The target was an HPt domain-containing protein from Rhodovulum.

Target sequence: MFVDLGEARAEGLIEMSVGRIEELLARLAIAAEDGRPETCAGLAREIRAVSDMIGLLSLSWAARGVERAALSRDPVALAATRDRLRRMALRSFRLTEELRHRSG

Starting antibody Fv (chains numbered sequentially, with heavy residues prefixed H:, light residues L: and target residues unprefixed): VH: QVQLVQSGAEVKKPGSSVKVSCKASGYSIDYLAISWVRQAPGQGLEYLGYIRIFIDKTNYNEKFKGRVTITADKSTSTAYMELSSLRSEDTAVYYCARIFYSSFGGPALDVWGQGTMVTVSS VL: DVVMTQSPLSLPVTLGQPASISCRSSQSVVDSNGNTNLNWFQQRPGQSPRRLIYKVSNRDSGVPDRFSGSGSGTDFTLKISRVEAEDVGVYYCMQMFTTIPTFGQGTKLEIK

Predicted structure:
């Protein structure tokens, strides 16, 4: 376990932050399909910031990969890093749910 | 731009079940969070529960836990709410609504379906 | 559960006059970040609810500036500076601080 989530202080913040990241992921998918790499980079930076705030470091790192791929304007790298970001988000969010179950 | 379109009105007998659909368009449903809210005739709004579709996580109002089931089918971009063991008190308009998270604030129900009238009568 | 209590439940108003609707929560709805997840909805006769105000005081897109929200902690107010005929309907406050949101009972606004 690489994330330490304080139970009482963190639960509301975690719920809101996860919902926010999901919204950003949806907007990122649209921006990528529309061929808007600078928008993709900005959305990835926002995902990184929210991930850092709640201690999801692997997700933050994956978001940096998307940002770099978007700024390089390499559509193959962008697709690959977006797929990795999606998989890391799913894993990270399921893990946060597991920790909430264990502590509650 | 997200639009939510619900299934048509239903008439049900007490003790049966109803399943209301909510189809999303203009957005990938994968990352949506969908709420269900009802309104009995002449009454106020009552929250039933929601689903976070990405991780398939549901949360239910305890008043309805055990009778309400919320699901989604990503392939058809459709969320569902099923209410079982219907009673006359369950006669209401049932709404779906998107939960939206903004950079500056907490969640809000920003897009609503048109509503589905469910009538429970003998 | 967080109980949301609106006052008044019925609000007859003369056209062009101000209106004020109170909403009180049974406990604080301010999260650990200081965000107050308190929303206001309008439901015109025969229509789905429409969001007016989010996060206490932020007007939704297309909402006229005669609508304003205020409050903190447990006490919140929706004000209409000059009521117009199109404002007839029921107004709801809703908290989204808890996992399961709750609504106020509604305030029916009518032109007298």
């Amino acid at each position: 376990m690489f994330v330490d989530l304080g139970e009482a202080r963190a639960e509301g913040l975690i719920e809101m932050s996860v919902g926010r990241i999901e919204e950003l992921l949806a907007r990122l998918a649209i921006a990528a399909e529309d061929g808007r790499p600078e928008t993709c980079a900005g959305l990835a930076r926002e995902i990184r910031a929210v991930s850092d705030m709640i201690g999801l470091l692997s997700l933050s790192w994956a978001a940096r990969g998307v940002e770099r791929a978007a700024l390089s304007r390499d559509p193959v790298a962008l697709a690959a890093t977006r797929d990795r970001l999606r998989r890391m988000a799913l894993r990270s969010f399921r893990l946060t749910e597991e920790l909430r179950h264990r502590s509650g | 731009q997200v639009q939510l379109v619900q299934s048509g009105a239903e008439v049900k007998k007490p003790g049966s079940s109803v399943k209301v659909s909510c189809k999303a368009s203009g957005y990938s449903i994968d990352y949506l969070a969908i709420s269900w809210v009802r309104q009995a005739p002449g009454q106020g709004l009552e929250y039933l529960g929601y689903i976070r579709i990405f991780i398939d996580k549901t949360n239910y109002n305890e008043k309805f836990k055990g009778r309400v089931t919320i699901t989604a089918d990503k392939s058809t971009s459709t969320a569902y709410m099923e209410l079982s063991s219907l009673r006359s008190e369950d006669t209401a308009v049932y709404y779906c609504a998107r939960i939206f998270y903004s950079s500056f604030g907490g969640p809000a129900l920003d897009v609503w379906g048109q509503g589905t009238m469910v009538t429970v009568s003998s | 559960d967080v109980v949301m209590t609106q006052s008044p439940l019925s609000l007859p108003v003369t056209l062009g006059q101000p209106a004020s609707i109170s909403c009180r929560s049974s406990q604080s709805v301010v999260d650990s970040n200081g965000n107050t997840n308190l929303n206001w909805f309008q439901q015109r006769p025969g229509q789905s609810p429409r969001r007016l105000i989010y996060k206490v005081s932020n007007r939704d897109s297309g909402v006229p500036d005669r609508f304003s929200g205020s409050g903190s902690g447990t006490d919140f107010t929706l004000k209409i500076s000059r009521v117009e005929a199109e404002d007839v309907g029921v107004y709801y406050c809703m908290q989204m601080f808890t996992t399961i949101p709750t609504f106020g009972q509604g305030t029916k606004l009518e032109i007298k």

All structures and binding effects were computed, not measured.

## Variant 1: H:Phe54Asn

The first swap put asparagine in place of H:Phe54, a CDR-H2 residue whose ring lay against target residues Glu22, Arg86, Ala89, Leu90 and Phe93. The variant was predicted to be a far poorer binder than the parent sequence, the best design so far, and was set aside. No reliable pose emerged, so its contacts were unknown. A small polar amide was probably a poor substitute for a ring on this largely hydrophobic patch.

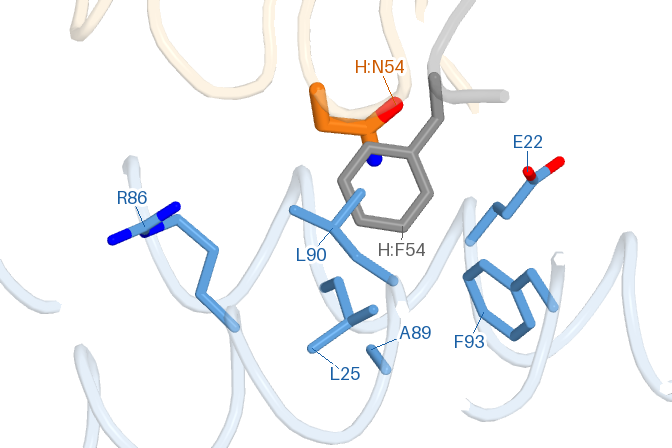
H:Phe54Asn is shown with the old side chain gray, the new one orange, and target Glu22, Leu25, Arg86, Ala89, Leu90 and Phe93 blue. These views use one predicted model apiece and draw its polar contacts as dashes; the text goes by what most predictions agree on, which may be fewer bonds.

## Variant 2: H:Tyr50Asn

H:Tyr50 in CDR-H2 formed a hydrogen bond to Glu15. With asparagine in its place, predicted affinity was essentially unchanged, and the parent sequence stayed. H:Asn50 made no lasting target contact, and a hydrogen bond from H:Tyr31 to Arg86 also disappeared. Neither bond seemed to contribute much, perhaps because water could satisfy the same groups.

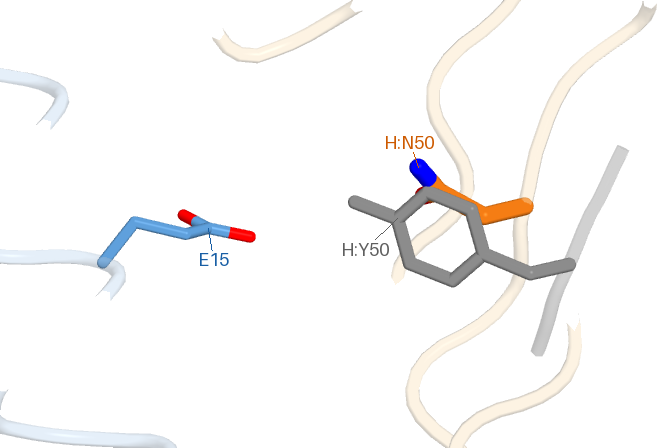
H:Tyr50Asn is shown with target Glu15.

## Variant 3: H:Asp30Glu and L:Ser32Pro

Two swaps came together, at H:Asp30 in CDR-H1, which only grazed Arg86, and at L:Ser32 in CDR-L1, which brushed Arg9 and Leu13. In silico, the pair looked like an upgrade, and this variant became the parent sequence.

H:Glu30 formed a salt bridge with Arg86, and L:Pro32 rested on Ala8. Elsewhere, H:Ile55 reached Glu97 and H:Arg98 paired with Glu23, while H:Tyr31 lost its hydrogen bond to Arg86. Glutamate's extra methylene probably brought its charge within range, and proline may have stiffened its loop, but neither swap was tested alone.

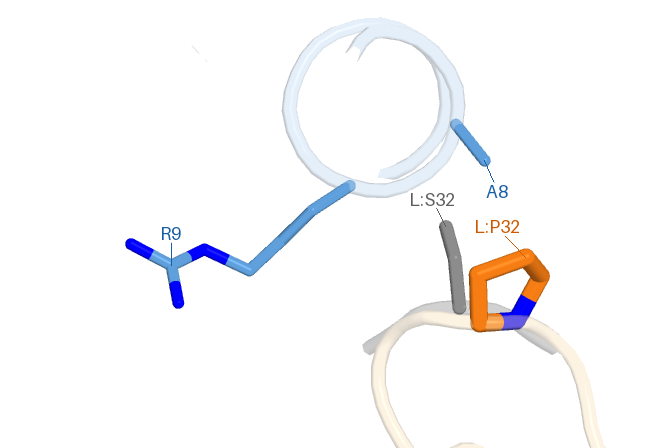
L:Ser32Pro is shown near target Ala8 and Arg9, with the old binder laid onto the new pose.

## Variant 4: H:Ile55Thr and H:Gly105Tyr

Threonine replaced H:Ile55, which touched Phe93, Arg94 and Glu97 from CDR-H2, and tyrosine replaced H:Gly105, which skimmed Met16 from CDR-H3. The variant was predicted to be on par with the parent sequence and was not kept.

H:Thr55 retained only Phe93, and H:Tyr105 found no steady partner. H:Arg52 traded its salt bridge with Glu97 for contacts with Glu15, while the H:Tyr27 contact with Ala26 and the H:Arg98 bridge to Glu23 were lost. The gains may have offset the losses.

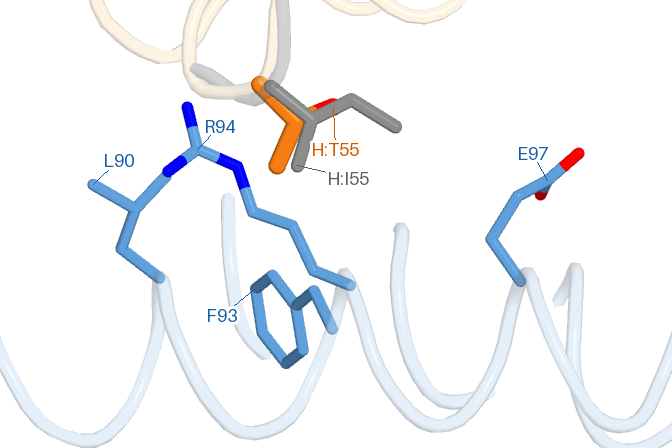
H:Ile55Thr is shown with target Leu90, Phe93, Arg94 and Glu97.

## Variant 5: H:Ser28Pro and L:Asp31Leu

Neither H:Ser28 in CDR-H1 nor L:Asp31 in CDR-L1 made consistent contact with the target. Once proline and leucine took their places, predicted affinity was higher, and both swaps were carried forward.

H:Pro28 settled against Ala26 and Ile30, and L:Leu31 just reached Met16. H:Tyr27 gave up Ile30, and H:Arg98 lost its bridge to Glu23. Both swaps set nonpolar side chains near nonpolar target surface, a plausible source of the gain, although their shares could not be separated.

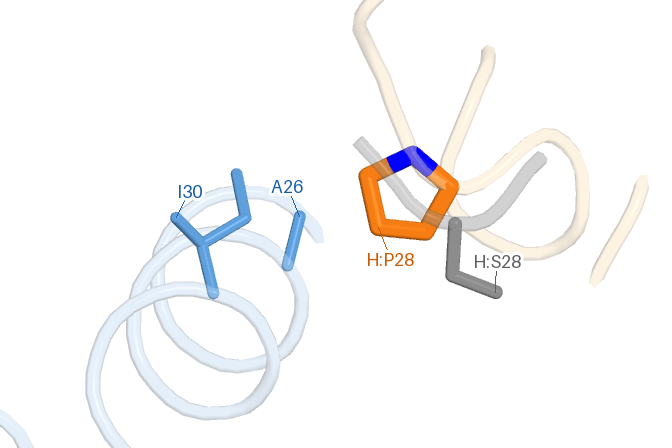
H:Ser28Pro is shown with target Ala26 and Ile30.

## Variant 6: H:Gly106Asp

Aspartate replaced H:Gly106, a CDR-H3 residue in marginal contact with Met16. By computation, the swap appeared to improve binding, and it joined the parent sequence.

H:Asp106 itself still hardly touched Met16. The new contacts arose in the light chain, where L:Leu31 closed onto Met16 and L:Pro32 gained a contact with Gly12 and a backbone hydrogen bond to Arg9. The effect was therefore probably indirect, perhaps because a less flexible CDR-H3 helped seat CDR-L1.

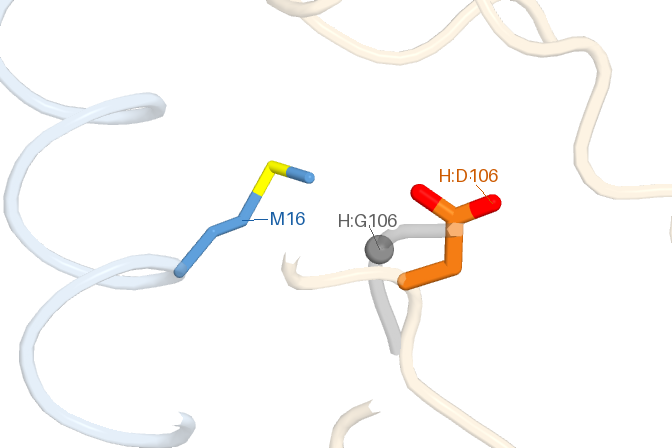
H:Gly106Asp is shown with target Met16.

## Variant 7: H:Ser102Gly

This swap removed the side chain of H:Ser102 in CDR-H3, which lightly touched Arg20. The variant was expected to bind about as well as the parent sequence, which was retained. Glycine made the same faint contact, suggesting that the serine hydroxyl had added little.

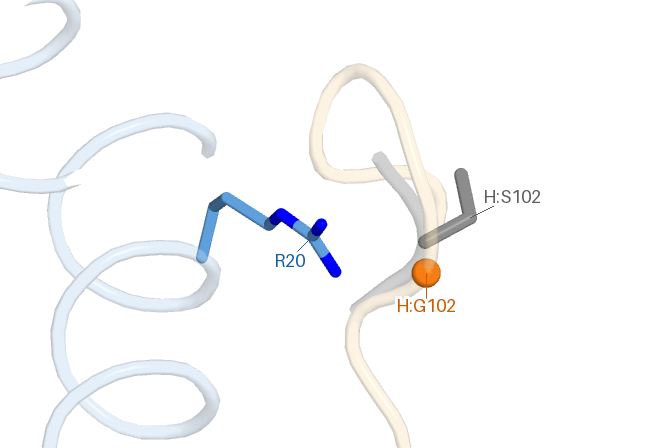
H:Ser102Gly is shown with target Arg20.

## Variant 8: H:Phe54Leu

H:Phe54 still spanned Glu22, Arg86, Ala89, Leu90 and Phe93 when it was swapped for leucine. Modelled affinity was lower, so phenylalanine stayed. Leucine held Leu90 and Phe93 but lost the rest, and a restored salt bridge from H:Arg98 to Glu23 did not make up the difference. Hydrophobicity alone seemed insufficient where a broad, flat ring could cover more surface.

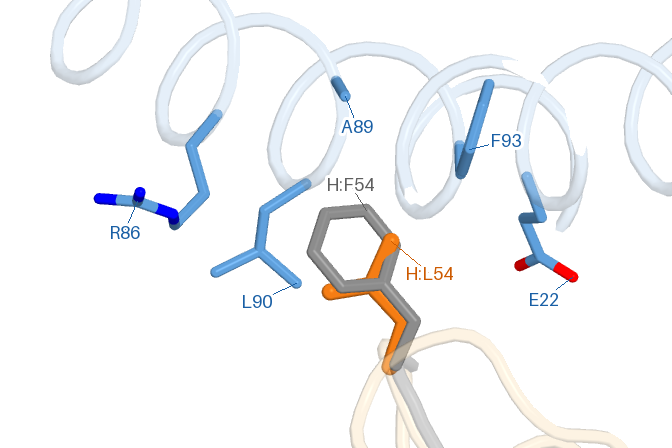
H:Phe54Leu is shown with target Glu22, Arg86, Ala89, Leu90 and Phe93.

## Variant 9: H:Phe104Tyr

This swap added a hydroxyl to H:Phe104, a CDR-H3 residue that scarcely reached Met16. In silico, it looked neutral and was not adopted. Tyrosine remained just as peripheral, and its hydroxyl apparently had no target partner.

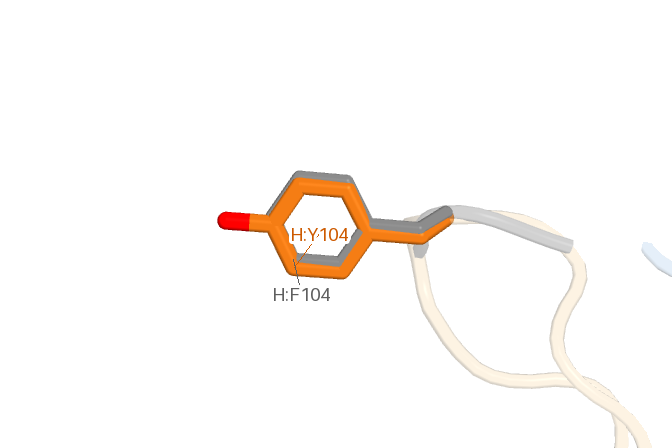
H:Phe104Tyr is shown with no target residue close enough to be drawn.

## Variant 10: H:Glu30Trp and H:Phe54Ile

Tryptophan replaced H:Glu30, which lay along Arg86 and formed a salt bridge with it. Isoleucine replaced H:Phe54 on its patch of Glu22, Arg86, Ala89, Leu90 and Phe93. The result was predicted to be a much poorer binder than the parent sequence and was dropped.

H:Trp30 leaned on Arg86 but could not pair with its charge, and H:Ile54 lost Glu22 and Arg86. H:Pro28 picked up Ala29, and framework H:Lys74 no longer sat near the like charge of Arg86. Losing both the salt bridge and the phenyl ring probably outweighed these changes.

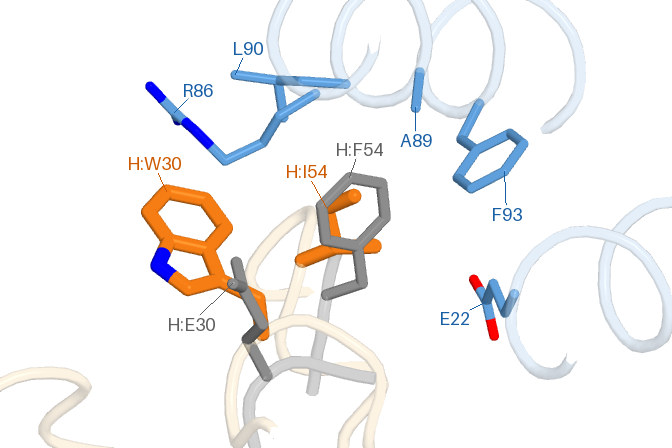
H:Glu30Trp and H:Phe54Ile are shown with target Glu22, Arg86, Ala89, Leu90 and Phe93.

## Variant 11: H:Pro28Glu and H:Phe54Ile

The same swap at H:Phe54 was combined with glutamate in place of H:Pro28, which sat on Ala26 and Ile30. With both in the sequence, computed affinity was lower, and neither was kept.

H:Glu28 touched Ala29 instead, and H:Ile54 held only Glu22 and Phe93. H:Tyr27 and H:Arg98 gained contacts with Glu23, and H:Lys74 again cleared Arg86. The decline fitted a preference for the ring at H:54, though placing a charge beside nonpolar surface may also have cost something.

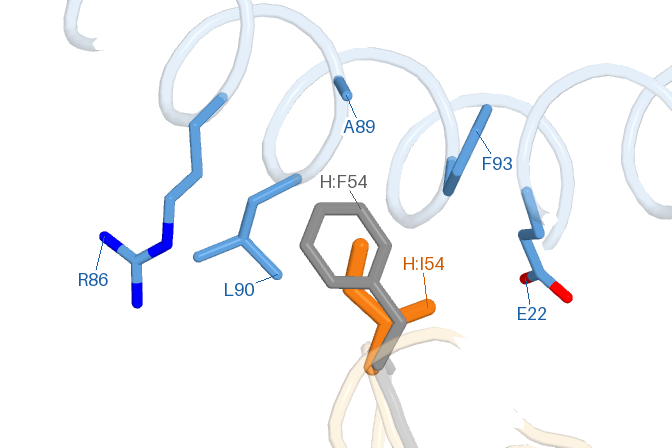
H:Phe54Ile is shown with target Glu22, Arg86, Ala89, Leu90 and Phe93.

## Variant 12: H:Arg52Tyr and H:Tyr101Val

Before these swaps, H:Arg52 in CDR-H2 formed a salt bridge with Glu22, and H:Tyr101 in CDR-H3 lay over Gly19. In silico, the pair looked like a severe downgrade, and the parent sequence stood.

The pose shifted. H:Tyr52 touched Glu22 and hydrogen-bonded to it, while H:Val101 only grazed that residue. H:Tyr31 gained Glu22 and H:Ile55 gained Leu90, but H:Phe54 lost Glu22, L:Leu31 lost Met16, and H:Tyr27 lost a hydrogen bond to Glu23. Removing a charge pair and an aromatic contact together may have unseated the binder.

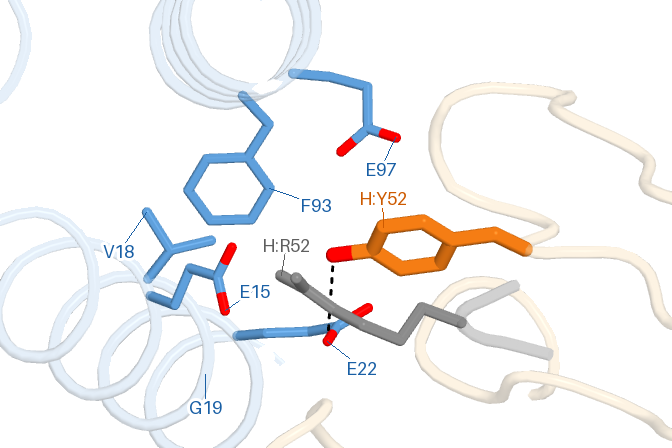
H:Arg52Tyr is shown with target Glu15, Val18, Gly19, Glu22, Phe93 and Glu97.

## Variant 13: H:Arg52Tyr

Here only H:Arg52, the salt-bridge partner of Glu22, was swapped. The variant was predicted to bind more weakly than the parent sequence and was discarded. Tyrosine made no stable contact, suggesting that this acidic site favored a positive charge.

The decline was smaller than in variant 12, so H:Tyr101Val had probably added to the damage there. Because glycine has no side chain, a ring can lie close over Gly19, whereas valine may have been too short.

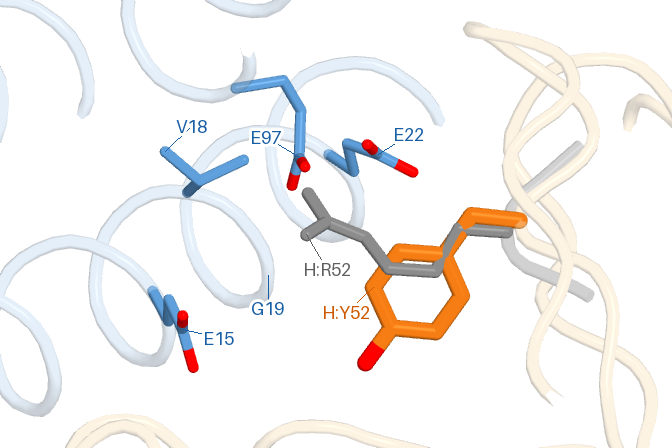
H:Arg52Tyr is shown with target Glu15, Val18, Gly19, Glu22 and Glu97.

## Variant 14: H:Phe100Tyr and L:Leu31Ile

Tyrosine replaced H:Phe100, which met Glu23 from CDR-H3, and isoleucine replaced L:Leu31, which met Met16. With these in place, expected affinity was about the same, and neither was carried forward. Both new residues kept the old partners, probably because the swaps were conservative. H:Tyr101 added contacts with Met16 and Arg20 and H:Glu30 stopped packing against Arg86, with no evident net effect.

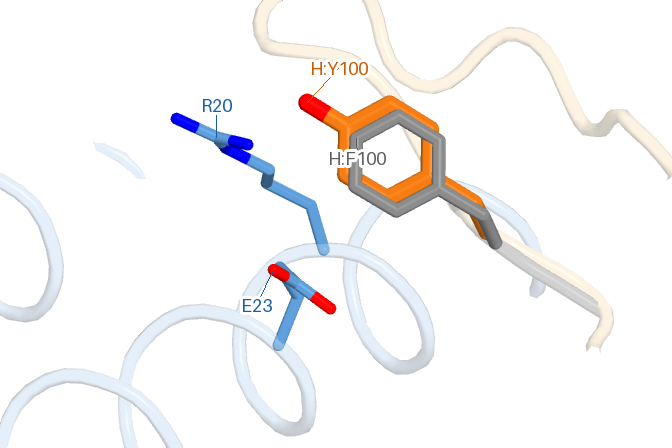
H:Phe100Tyr is shown with target Arg20 and Glu23.

## Variant 15: H:Phe54Leu, L:Val29Ile and L:Pro32Gly

Leucine again replaced H:Phe54 on the patch around Leu90, now alongside two CDR-L1 swaps. L:Val29 had no regular target partner, whereas L:Pro32 touched Arg9, Gly12, Leu13 and Met16 and made a backbone hydrogen bond to Arg9. Computation indicated a large downgrade, and the parent sequence was kept.

H:Leu54 held only Leu90 and Phe93, L:Ile29 found no partner, and L:Gly32 merely brushed Arg9. The decline exceeded that from H:Phe54Leu alone, implicating the light-chain swaps. Loss of proline's surface and rigidity was the likelier cause, though it was not isolated.

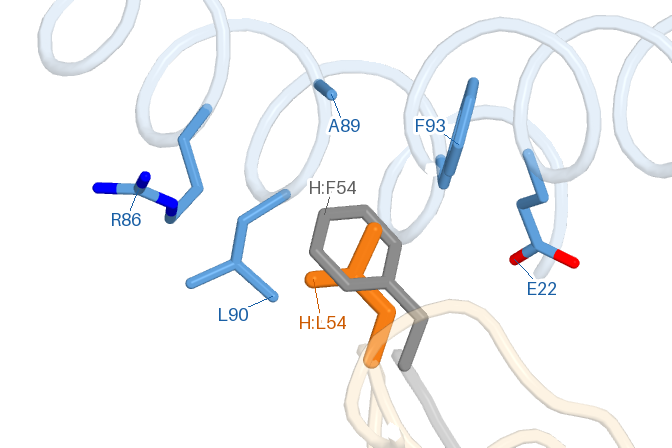
H:Phe54Leu is shown with target Glu22, Arg86, Ala89, Leu90 and Phe93.

## Variant 16: H:Ile55Tyr, H:Phe104Asp and L:Phe97Ala

Of the residues swapped here, H:Ile55 touched Phe93, Arg94 and Glu97, H:Phe104 skimmed Met16, and L:Phe97 in CDR-L3 had no persistent target contact. The variant was predicted to be a better binder than the parent sequence and replaced it.

H:Tyr55 kept isoleucine's partners and added Val18, while H:Asp104 and L:Ala97 made no new contacts. H:Tyr101 gained Met16, H:Phe54 lost Glu22, and H:Glu30 lost its packing against Arg86 but kept the salt bridge. Tyrosine's longer reach was a plausible explanation, but the other swaps may have contributed indirectly.

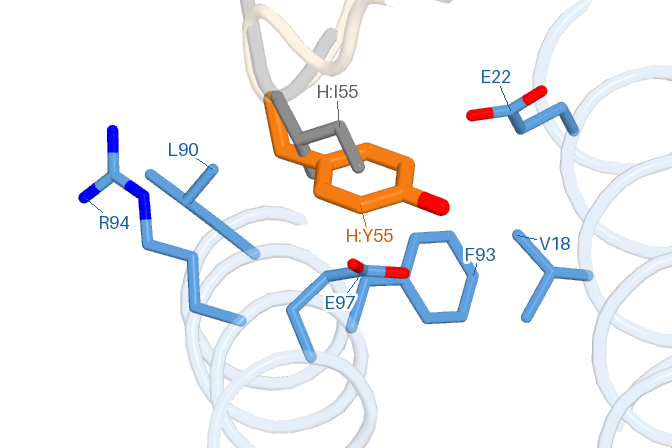
H:Ile55Tyr is shown with target Val18, Glu22, Leu90, Phe93, Arg94 and Glu97.

## Variant 17: H:Tyr31Val and H:Tyr55Ile

Valine replaced H:Tyr31, which rested on Leu25 and Ala26 from CDR-H1. H:Tyr55, which covered Val18, Phe93, Arg94 and Glu97, returned to isoleucine. Once both swaps were made, predicted affinity was lower, and the tyrosines were retained.

H:Val31 kept both partners, but H:Ile55 lost Val18 and Phe93. H:Arg52 lost a hydrogen bond to the Glu15 backbone, H:Tyr101 exchanged Met16 for a backbone hydrogen bond to Arg20, and H:Phe54 gained Glu22 and Leu25. Reduced coverage at H:55 may have explained the decline, although a cost at H:31 could not be excluded.

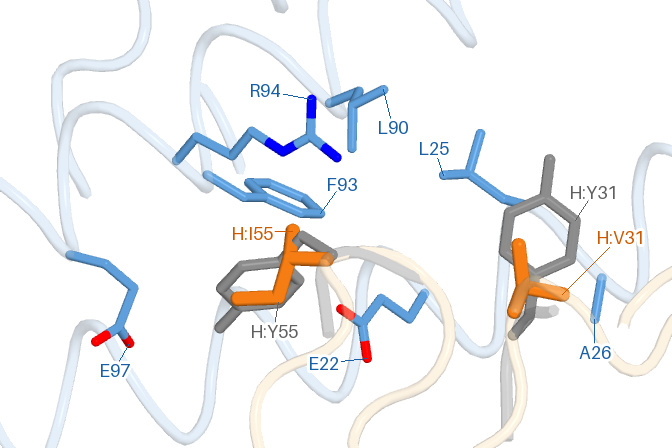
H:Tyr31Val and H:Tyr55Ile are shown with target Glu22, Leu25, Ala26, Leu90, Phe93, Arg94 and Glu97.

## The final design

Variant 16 was the best overall, with a confidently modelled interface and far better predicted binding than the start. It carried H:Ser28Pro, H:Asp30Glu, H:Ile55Tyr, H:Phe104Asp, H:Gly106Asp, L:Asp31Leu, L:Ser32Pro and L:Phe97Ala.

Final sequence: VH: QVQLVQSGAEVKKPGSSVKVSCKASGYPIEYLAISWVRQAPGQGLEYLGYIRIFYDKTNYNEKFKGRVTITADKSTSTAYMELSSLRSEDTAVYYCARIFYSSDGDPALDVWGQGTMVTVSS VL: DVVMTQSPLSLPVTLGQPASISCRSSQSVVLPNGNTNLNWFQQRPGQSPRRLIYKVSNRDSGVPDRFSGSGSGTDFTLKISRVEAEDVGVYYCMQMATTIPTFGQGTKLEIK

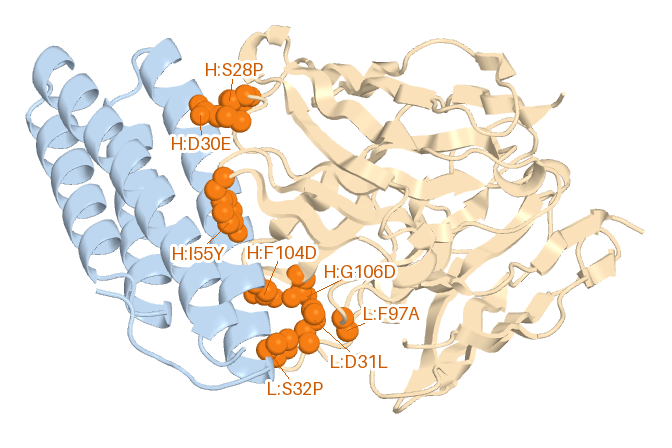
The final complex is shown with the target pale blue, the binder pale orange, and side chains that differ from the start as orange spheres.

The predictions favored aromatic rings at the core of the interface: phenylalanine at H:54 against Arg86, Ala89, Leu90 and Phe93, tyrosine at H:101 over Gly19, and probably tyrosine at H:55 reaching Val18. Around these they favored complementary charges, with H:Arg52 facing Glu22 and probably H:Glu30 facing Arg86. H:Lys57 paired with Glu15 and Glu97 but was never varied.

Combined swaps supported proline at H:28 against Ala26 and Ile30, proline at L:32 against the stretch from Arg9 to Met16, and leucine or isoleucine at L:31 beside Met16. Aspartate was preferred to glycine at H:106, apparently for indirect reasons, while H:50, H:102 and H:104 tolerated the swaps tried. The changes to avoid, by these predictions, were a smaller, nonaromatic residue at H:54, loss of the positive charge at H:52, and probably loss of the rings at H:101 and L:32.